The binder covers a largely helical surface of a DUF3077 domain-containing protein from Pseudomonas. Leucines and other nonpolar side chains line much of this surface, with charged and polar residues among them and a short loop at one end. The binder is a 93-residue miniprotein with three helices.

Target sequence: MDFGSHELEGDAVFSIKADVGLMEGIGLATGLTEGIHQLVHRLQLAANMGETIRTNELRALAFLVDAANTLNRRAQVALEKWEVQP

Starting binder sequence: SRRLRRALLDFLEDNEDVLAQVARFVGDDDPDAGRRILRRYRRAVRELEAAESDDDDDDDEVVNVPPDDLERALRNVYRSLRRLLRSFGWSFR

Predicted starting complex, target first:
Amino acid sequence: MDFGSHELEGDAVFSIKADVGLMEGIGLATGLTEGIHQLVHRLQLAANMGETIRTNELRALAFLVDAANTLNRRAQVALEKWEVQP
Amino acid sequence: SRRLRRALLDFLEDNEDVLAQVARFVGDDDPDAGRRILRRYRRAVRELEAAESDDDDDDDEVVNVPPDDLERALRNVYRSLRRLLRSFGWSFR
């Protein structure tokens, strides 16, 4: 038992480990988001330097953002259901 | 930008397995959504590969993108992820 049994008594919801599938989904979303962040920085640099930005480049980036957001939203729904379960 | 196109193509190819896992994870609850992710992935790769072979033949439009619009979209993704992790009691740095 940790030195804070009050933590266990007060917030069982915070001590409950997430389902393995949910943790995998969150990990995928994190990895995608980090990669998207790097790509957006490259886009900012290219735009600041006056380089040509093409629509297919923006479309690919938009797809990546949409995939990450879709994954995040599904994880939120799963977390909400999990919190309701006794 | 040829450099940005290369970076996007590299990222998509390097993370094909991850994006396939995303499609399976989403598809477990909504098979049509999972299939859409795979279709959009294949389209993104094909469009970038075609543009790489010959820029002069492309019908692609040239766009000056305001950084604020892209930053806003990314911030929304980060905000959503932060909310999820706070539900587990994790703290951010």

Every structure described here, like every gain, loss or tie in binding, is computed rather than measured. Each variant is built on the template, meaning the best design up to that point, and is compared with it.

## Position 48

Leu48→Tyr carries a large predicted loss in complex formation. In the template, this leucine of the binder's second helix rests against target Asn56 and Glu57. The variant cannot be placed reliably on the target, so its contacts are unknown, but a long, rigid aromatic ring may not fit where leucine does. Leu48 stays.

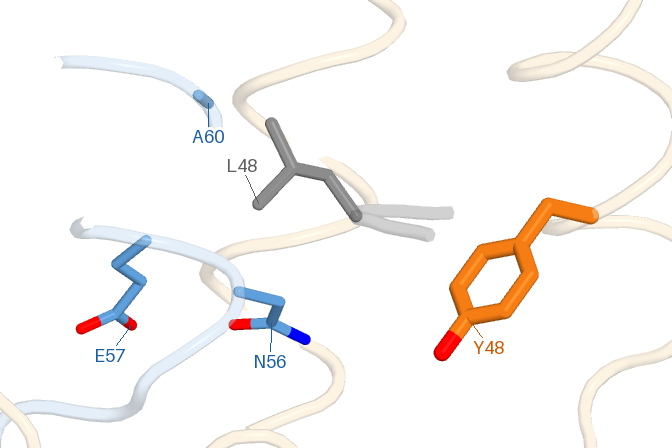
Leu48→Tyr laid onto the template's pose near target Asn56, Glu57 and Ala60, with the old side chain gray, the new one orange and target residues blue. Each close-up shows one of several predicted models, with close polar atoms joined by dashes; the text follows the consensus of the predictions, so the two can differ.

## Position 51

Relative to the template, Ala51→Met gives a poorer predicted binder. The alanine, also in the second helix, only grazes target Asn56, and methionine finds no lasting partner. Elsewhere, binder Arg3 loses its salt bridge to target Glu51, and binder Val62 leaves target Thr52. The longer side chain may unsettle the fit around the target's loop, and it is discarded.

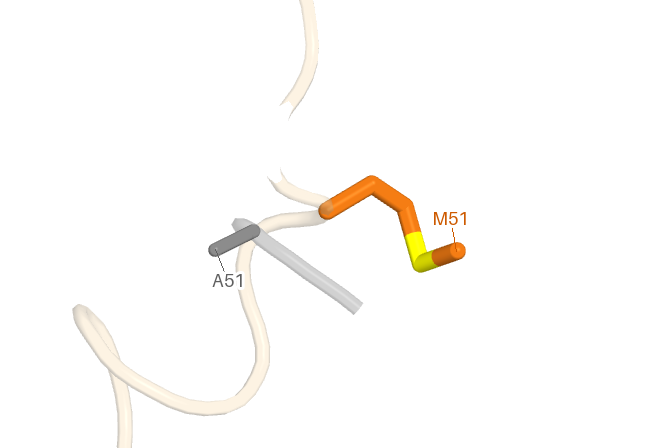
Ala51→Met, with the old binder laid onto the new pose and no target residue near enough to draw.

## Position 71

With Glu71→Val, the modelled complex strengthens. The glutamate, in the binder's third helix, hardly reaches target Gln44, whereas valine settles against it. A compact nonpolar group plausibly suits this spot better than a flexible, charged one that is costly to shield from water. The gain comes even though binder Ala7, Leu12 and Val18 lose contact with target Arg42, Phe63 and Leu28, respectively. This variant becomes the template.

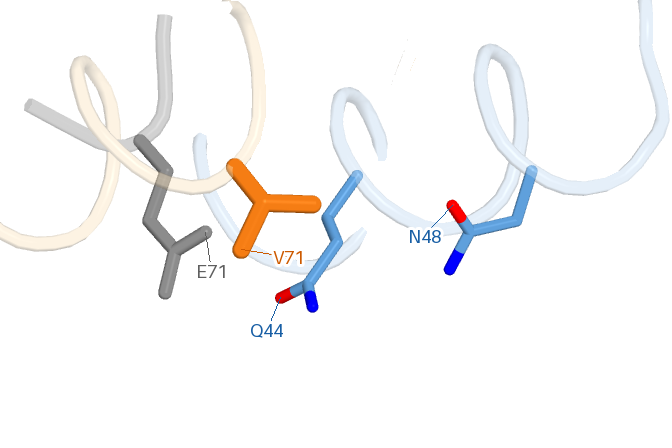
Glu71→Val beside target Gln44 and Asn48, with the old binder laid onto the new pose.

## Position 4

The Leu4→Tyr variant is expected to bind more loosely than the template. Leu4, early in the first helix, sits among target Arg42, Leu43, Ile53 and Glu57. Tyrosine keeps most of these neighbours and reaches target Leu39, hydrogen-bonding to its backbone, but gives up Ile53. The new bond apparently does not repay the loss of leucine's fit, and Leu4 is retained.

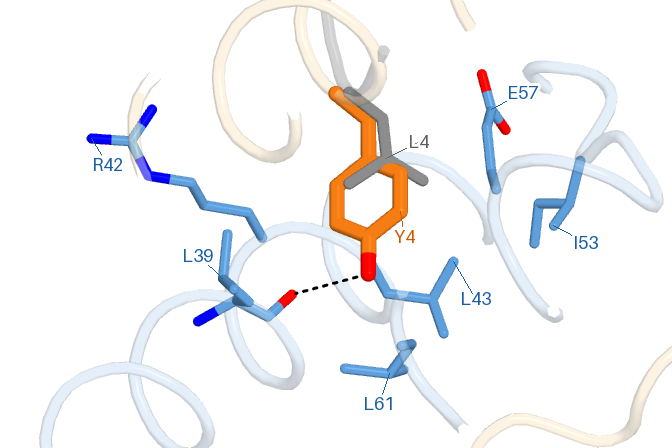
Leu4→Tyr among target Leu39, Arg42, Leu43, Ile53, Glu57 and Leu61.

## Positions 1 and 5

Together, Ser1→Lys and Arg5→Gln are predicted to hinder binding severely. The binder's N-terminal serine hydrogen-bonds to target Glu51 and, through its backbone, to target Thr52 and Glu57, while binder Arg5 lies against Glu57. The variant has no trustworthy placement. Disruption of this polar network is a reasonable explanation, although the pair cannot show which substitution is responsible. Neither is kept.

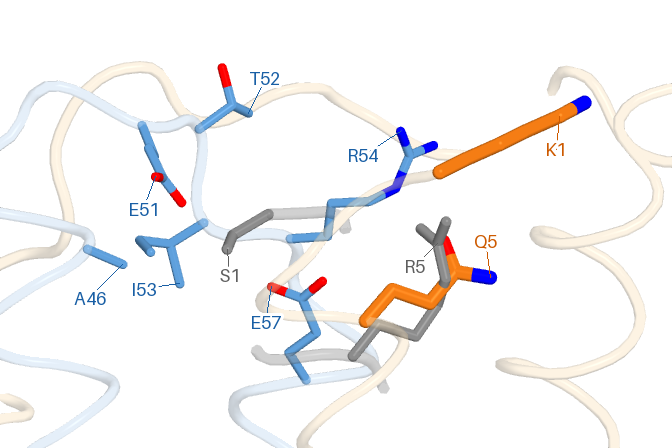
Ser1→Lys and Arg5→Gln laid onto the template's pose near target Glu51, Thr52, Arg54 and Glu57.

## Positions 11 and 29

Combining Phe11→Gly with Asp29→Ser brings a large computed loss and leaves the binding mode unresolved. In the template's first helix, Phe11 covers target Leu32, Gly35, Leu39 and Leu64, and Asp29 forms a salt bridge with target Arg74. Glycine removes the ring and tends to destabilize helices, while serine removes the charge. Either could contribute, and the template is unchanged.

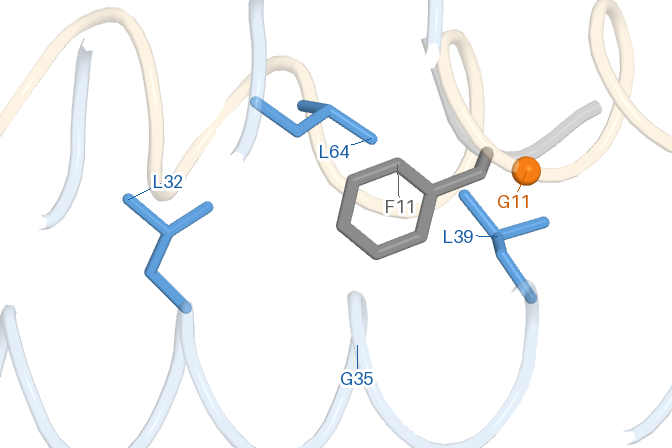
Phe11→Gly facing target Leu32, Gly35, Leu39 and Leu64.

## Position 12

Leu12→Glu makes a far poorer predicted binder than the template. This first-helix leucine meets target Leu64, and with glutamate no dependable pose emerges. The likely difficulty is that a carboxylate would have to shed water next to a hydrocarbon side chain that offers nothing in return. Leu12 stays.

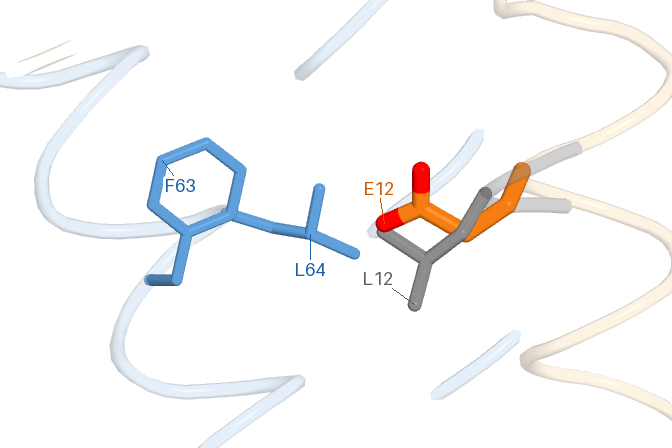
Leu12→Glu beside target Phe63 and Leu64.

## Position 1

With Ser1→Asn, the modelled complex weakens sharply and its geometry becomes uncertain. Asparagine can form hydrogen bonds, but its larger amide may not fit where serine engages target Glu51, Thr52 and Glu57. Replacing the serine is thus enough for a large predicted loss, which could also explain the earlier lysine variant without implicating Arg5→Gln. Ser1 is retained.

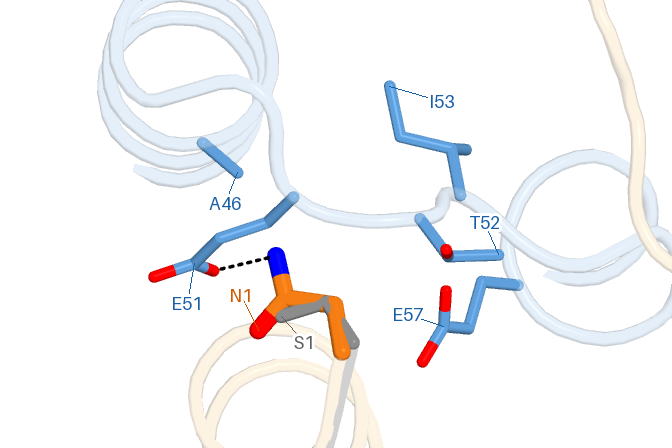
Ser1→Asn near target Ala46, Glu51, Thr52, Ile53 and Glu57.

## Position 22

The Val22→Ala variant is expected to bind more tightly than the template. Valine at this first-helix position touches target Leu28, whereas alanine touches target Leu71. Binder Ala7 also regains target Arg42, and binder Val18 meets target Leu32. Alanine is smaller and favors helices more than β-branched valine does, so it may let the whole helix seat more comfortably. The variant becomes the template.

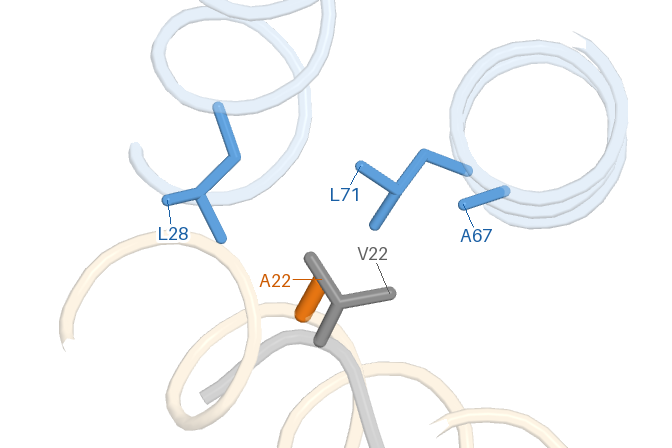
Val22→Ala among target Leu28, Ala67 and Leu71.

## Position 22 revisited

Ala22→Leu is predicted to hinder binding. Leucine keeps target Leu71 and adds target Ala67, and binder Asn15 picks up target Leu32. However, binder Leu19 loses target Leu32 and Leu64, and binder Leu4 loses target Ile53. Since both valine and leucine fare worse than alanine, extra bulk here probably shifts the helix at the expense of other contacts. Ala22 stays.

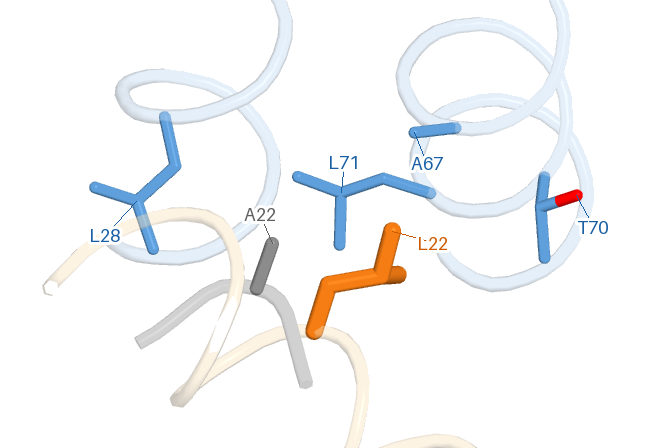
Ala22→Leu among target Leu28, Ala67, Thr70 and Leu71.

## Position 87

Ser87→Arg makes essentially no difference to computed complex formation. The serine, late in the third helix, has no regular partner, and arginine only brushes target Leu79 and Glu83, without forming a salt bridge. Binder Leu74 gains target Ile36 and His37, and binder Leu81 gains target Thr30, while binder Val18 loses target Leu32. The position seems peripheral, and the substitution is not adopted.

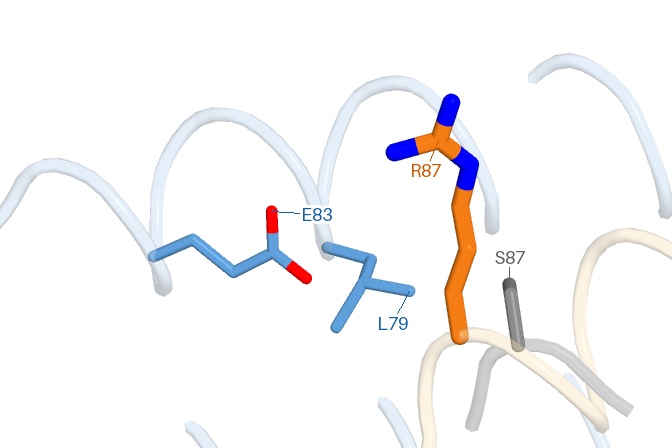
Ser87→Arg near target Leu79 and Glu83, with the old binder laid onto the new pose.

## Position 66

Pro66→Ala yields a binder predicted to be about equivalent to the template. The position lies in the loop just before the third helix, and neither residue makes sustained contact with the target. Proline's rigidity appears dispensable here, but with nothing gained, Pro66 remains.

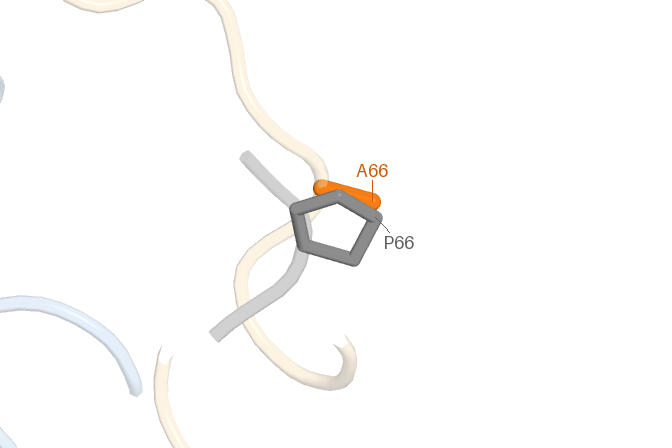
Pro66→Ala, with no target residue close enough to be shown.

## Positions 44 and 90

With Ala44→Thr and Trp90→Val together, the modelled complex strengthens. In the second helix, threonine keeps alanine's contact with target Ala60. In the C-terminal tail, valine lies against target Thr30, whereas the template's tryptophan has no stable partner.

Binder Asp60 also engages target Arg54 and hydrogen-bonds to target Asn56, and an unfavorable approach between binder Arg43 and target Arg59 disappears. A better-seated tail and improved polar contacts could both help, but neither substitution can be credited alone. Both enter the template.

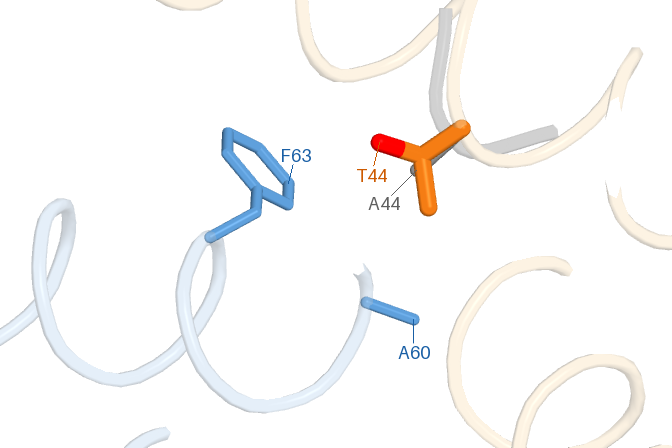
Ala44→Thr beside target Ala60 and Phe63.

## Position 88

The Phe88→Ala variant is expected to bind more loosely than the template. At the end of the third helix, the phenylalanine spans target Ile26, Ala75, Gln76 and Leu79, of which alanine retains only Leu79. Binder Leu84 picks up Gln76, but binder Asp60 loses target Arg54. A methyl group presumably leaves too much of this mostly nonpolar patch uncovered, and Phe88 is kept.

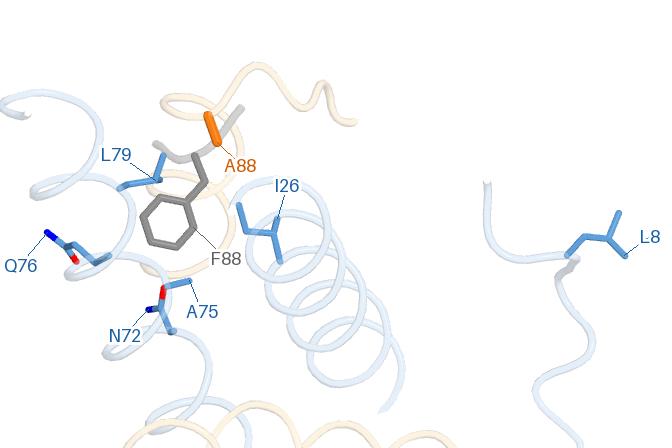
Phe88→Ala among target Ile26, Asn72, Ala75, Gln76 and Leu79.

## Position 67

Pro67→Val is predicted to hinder binding. Proline opens the third helix and rests on target Ala47, whereas valine makes only glancing contact with Ala47 and Gln44. In the preceding loop, binder Glu61 loses its backbone hydrogen bond to target Thr55, and binder Asp60 its side-chain contact with target Arg54. Proline suits the first turn of a helix and may hold this junction in shape, so the loss could be partly conformational. Pro67 stays.

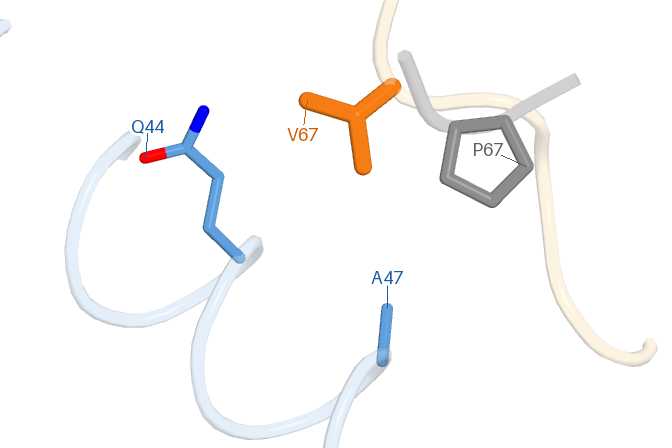
Pro67→Val near target Gln44 and Ala47, with the old binder laid onto the new pose.

## Positions 58 and 92

Asp58→Asn combined with Phe92→Glu gives a computed loss in complex formation. Asp58, in the binder's long loop, lightly touches target Arg54, while Phe92 in the tail lies across target Thr30, Thr33 and Glu34. Neither replacement holds a contact, and binder Asp60 and Val63 lose interactions with the target's loop. Removing a negative charge near Arg54 could be costly, as could trading a ring for a carboxylate near Glu34, but the effects cannot be separated. Neither substitution is kept.

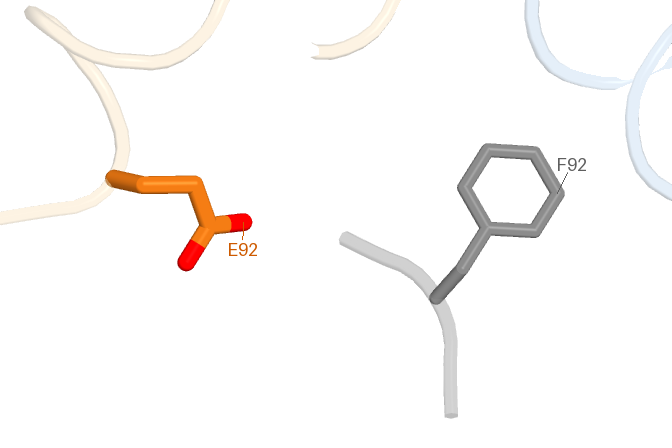
Phe92→Glu, with the old binder laid onto the new pose and no target residue within drawing range.

## The resulting design and what the target favors

The best design carries Val22→Ala, Ala44→Thr, Glu71→Val and Trp90→Val. It is predicted to bind far better than the starting design, and its interface is modelled with confidence.

Final binder sequence: SRRLRRALLDFLEDNEDVLAQAARFVGDDDPDAGRRILRRYRRTVRELEAAESDDDDDDDEVVNVPPDDLVRALRNVYRSLRRLLRSFGVSFR

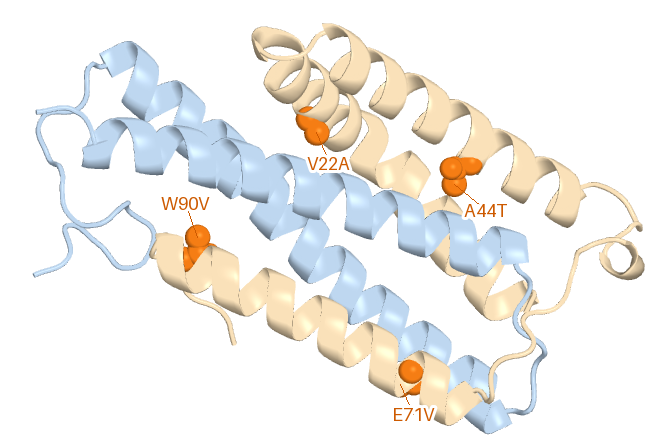
The whole final complex, with the target pale blue, the binder pale orange and the side chains that differ from the start as orange spheres.

The predictions favor nonpolar side chains sized to their sites. On the binder, these are leucine at positions 4, 12 and 48, phenylalanine at 88 over target Ile26 and Leu79, alanine at 22 facing target Leu71, and valine at 71 against target Gln44. Binder Phe11 and Phe92 also cover broad patches, although their importance, like the benefit of Thr44 and Val90, rests on paired substitutions.

Around the target's loop, the models favor binder Ser1, with its hydrogen bonds to target Glu51, Thr52 and Glu57, and Pro67 at the start of the third helix. Backbone pairing from binder Glu61 and Val63 adds to this region. Salt bridges link binder Arg3, Asp29, Arg40 and Glu47 to target Glu51, Arg74, Asp66 and Arg59, respectively, though none is tested alone. Binder positions 66 and 87 tolerate the substitutions tried.

The predictions disfavor extra bulk at binder positions 1, 4, 22, 48 and 51, a negative charge at 12, and removal of the ring at 88. Throughout, a new local contact appears worthwhile only when the rest of the interface can accommodate it.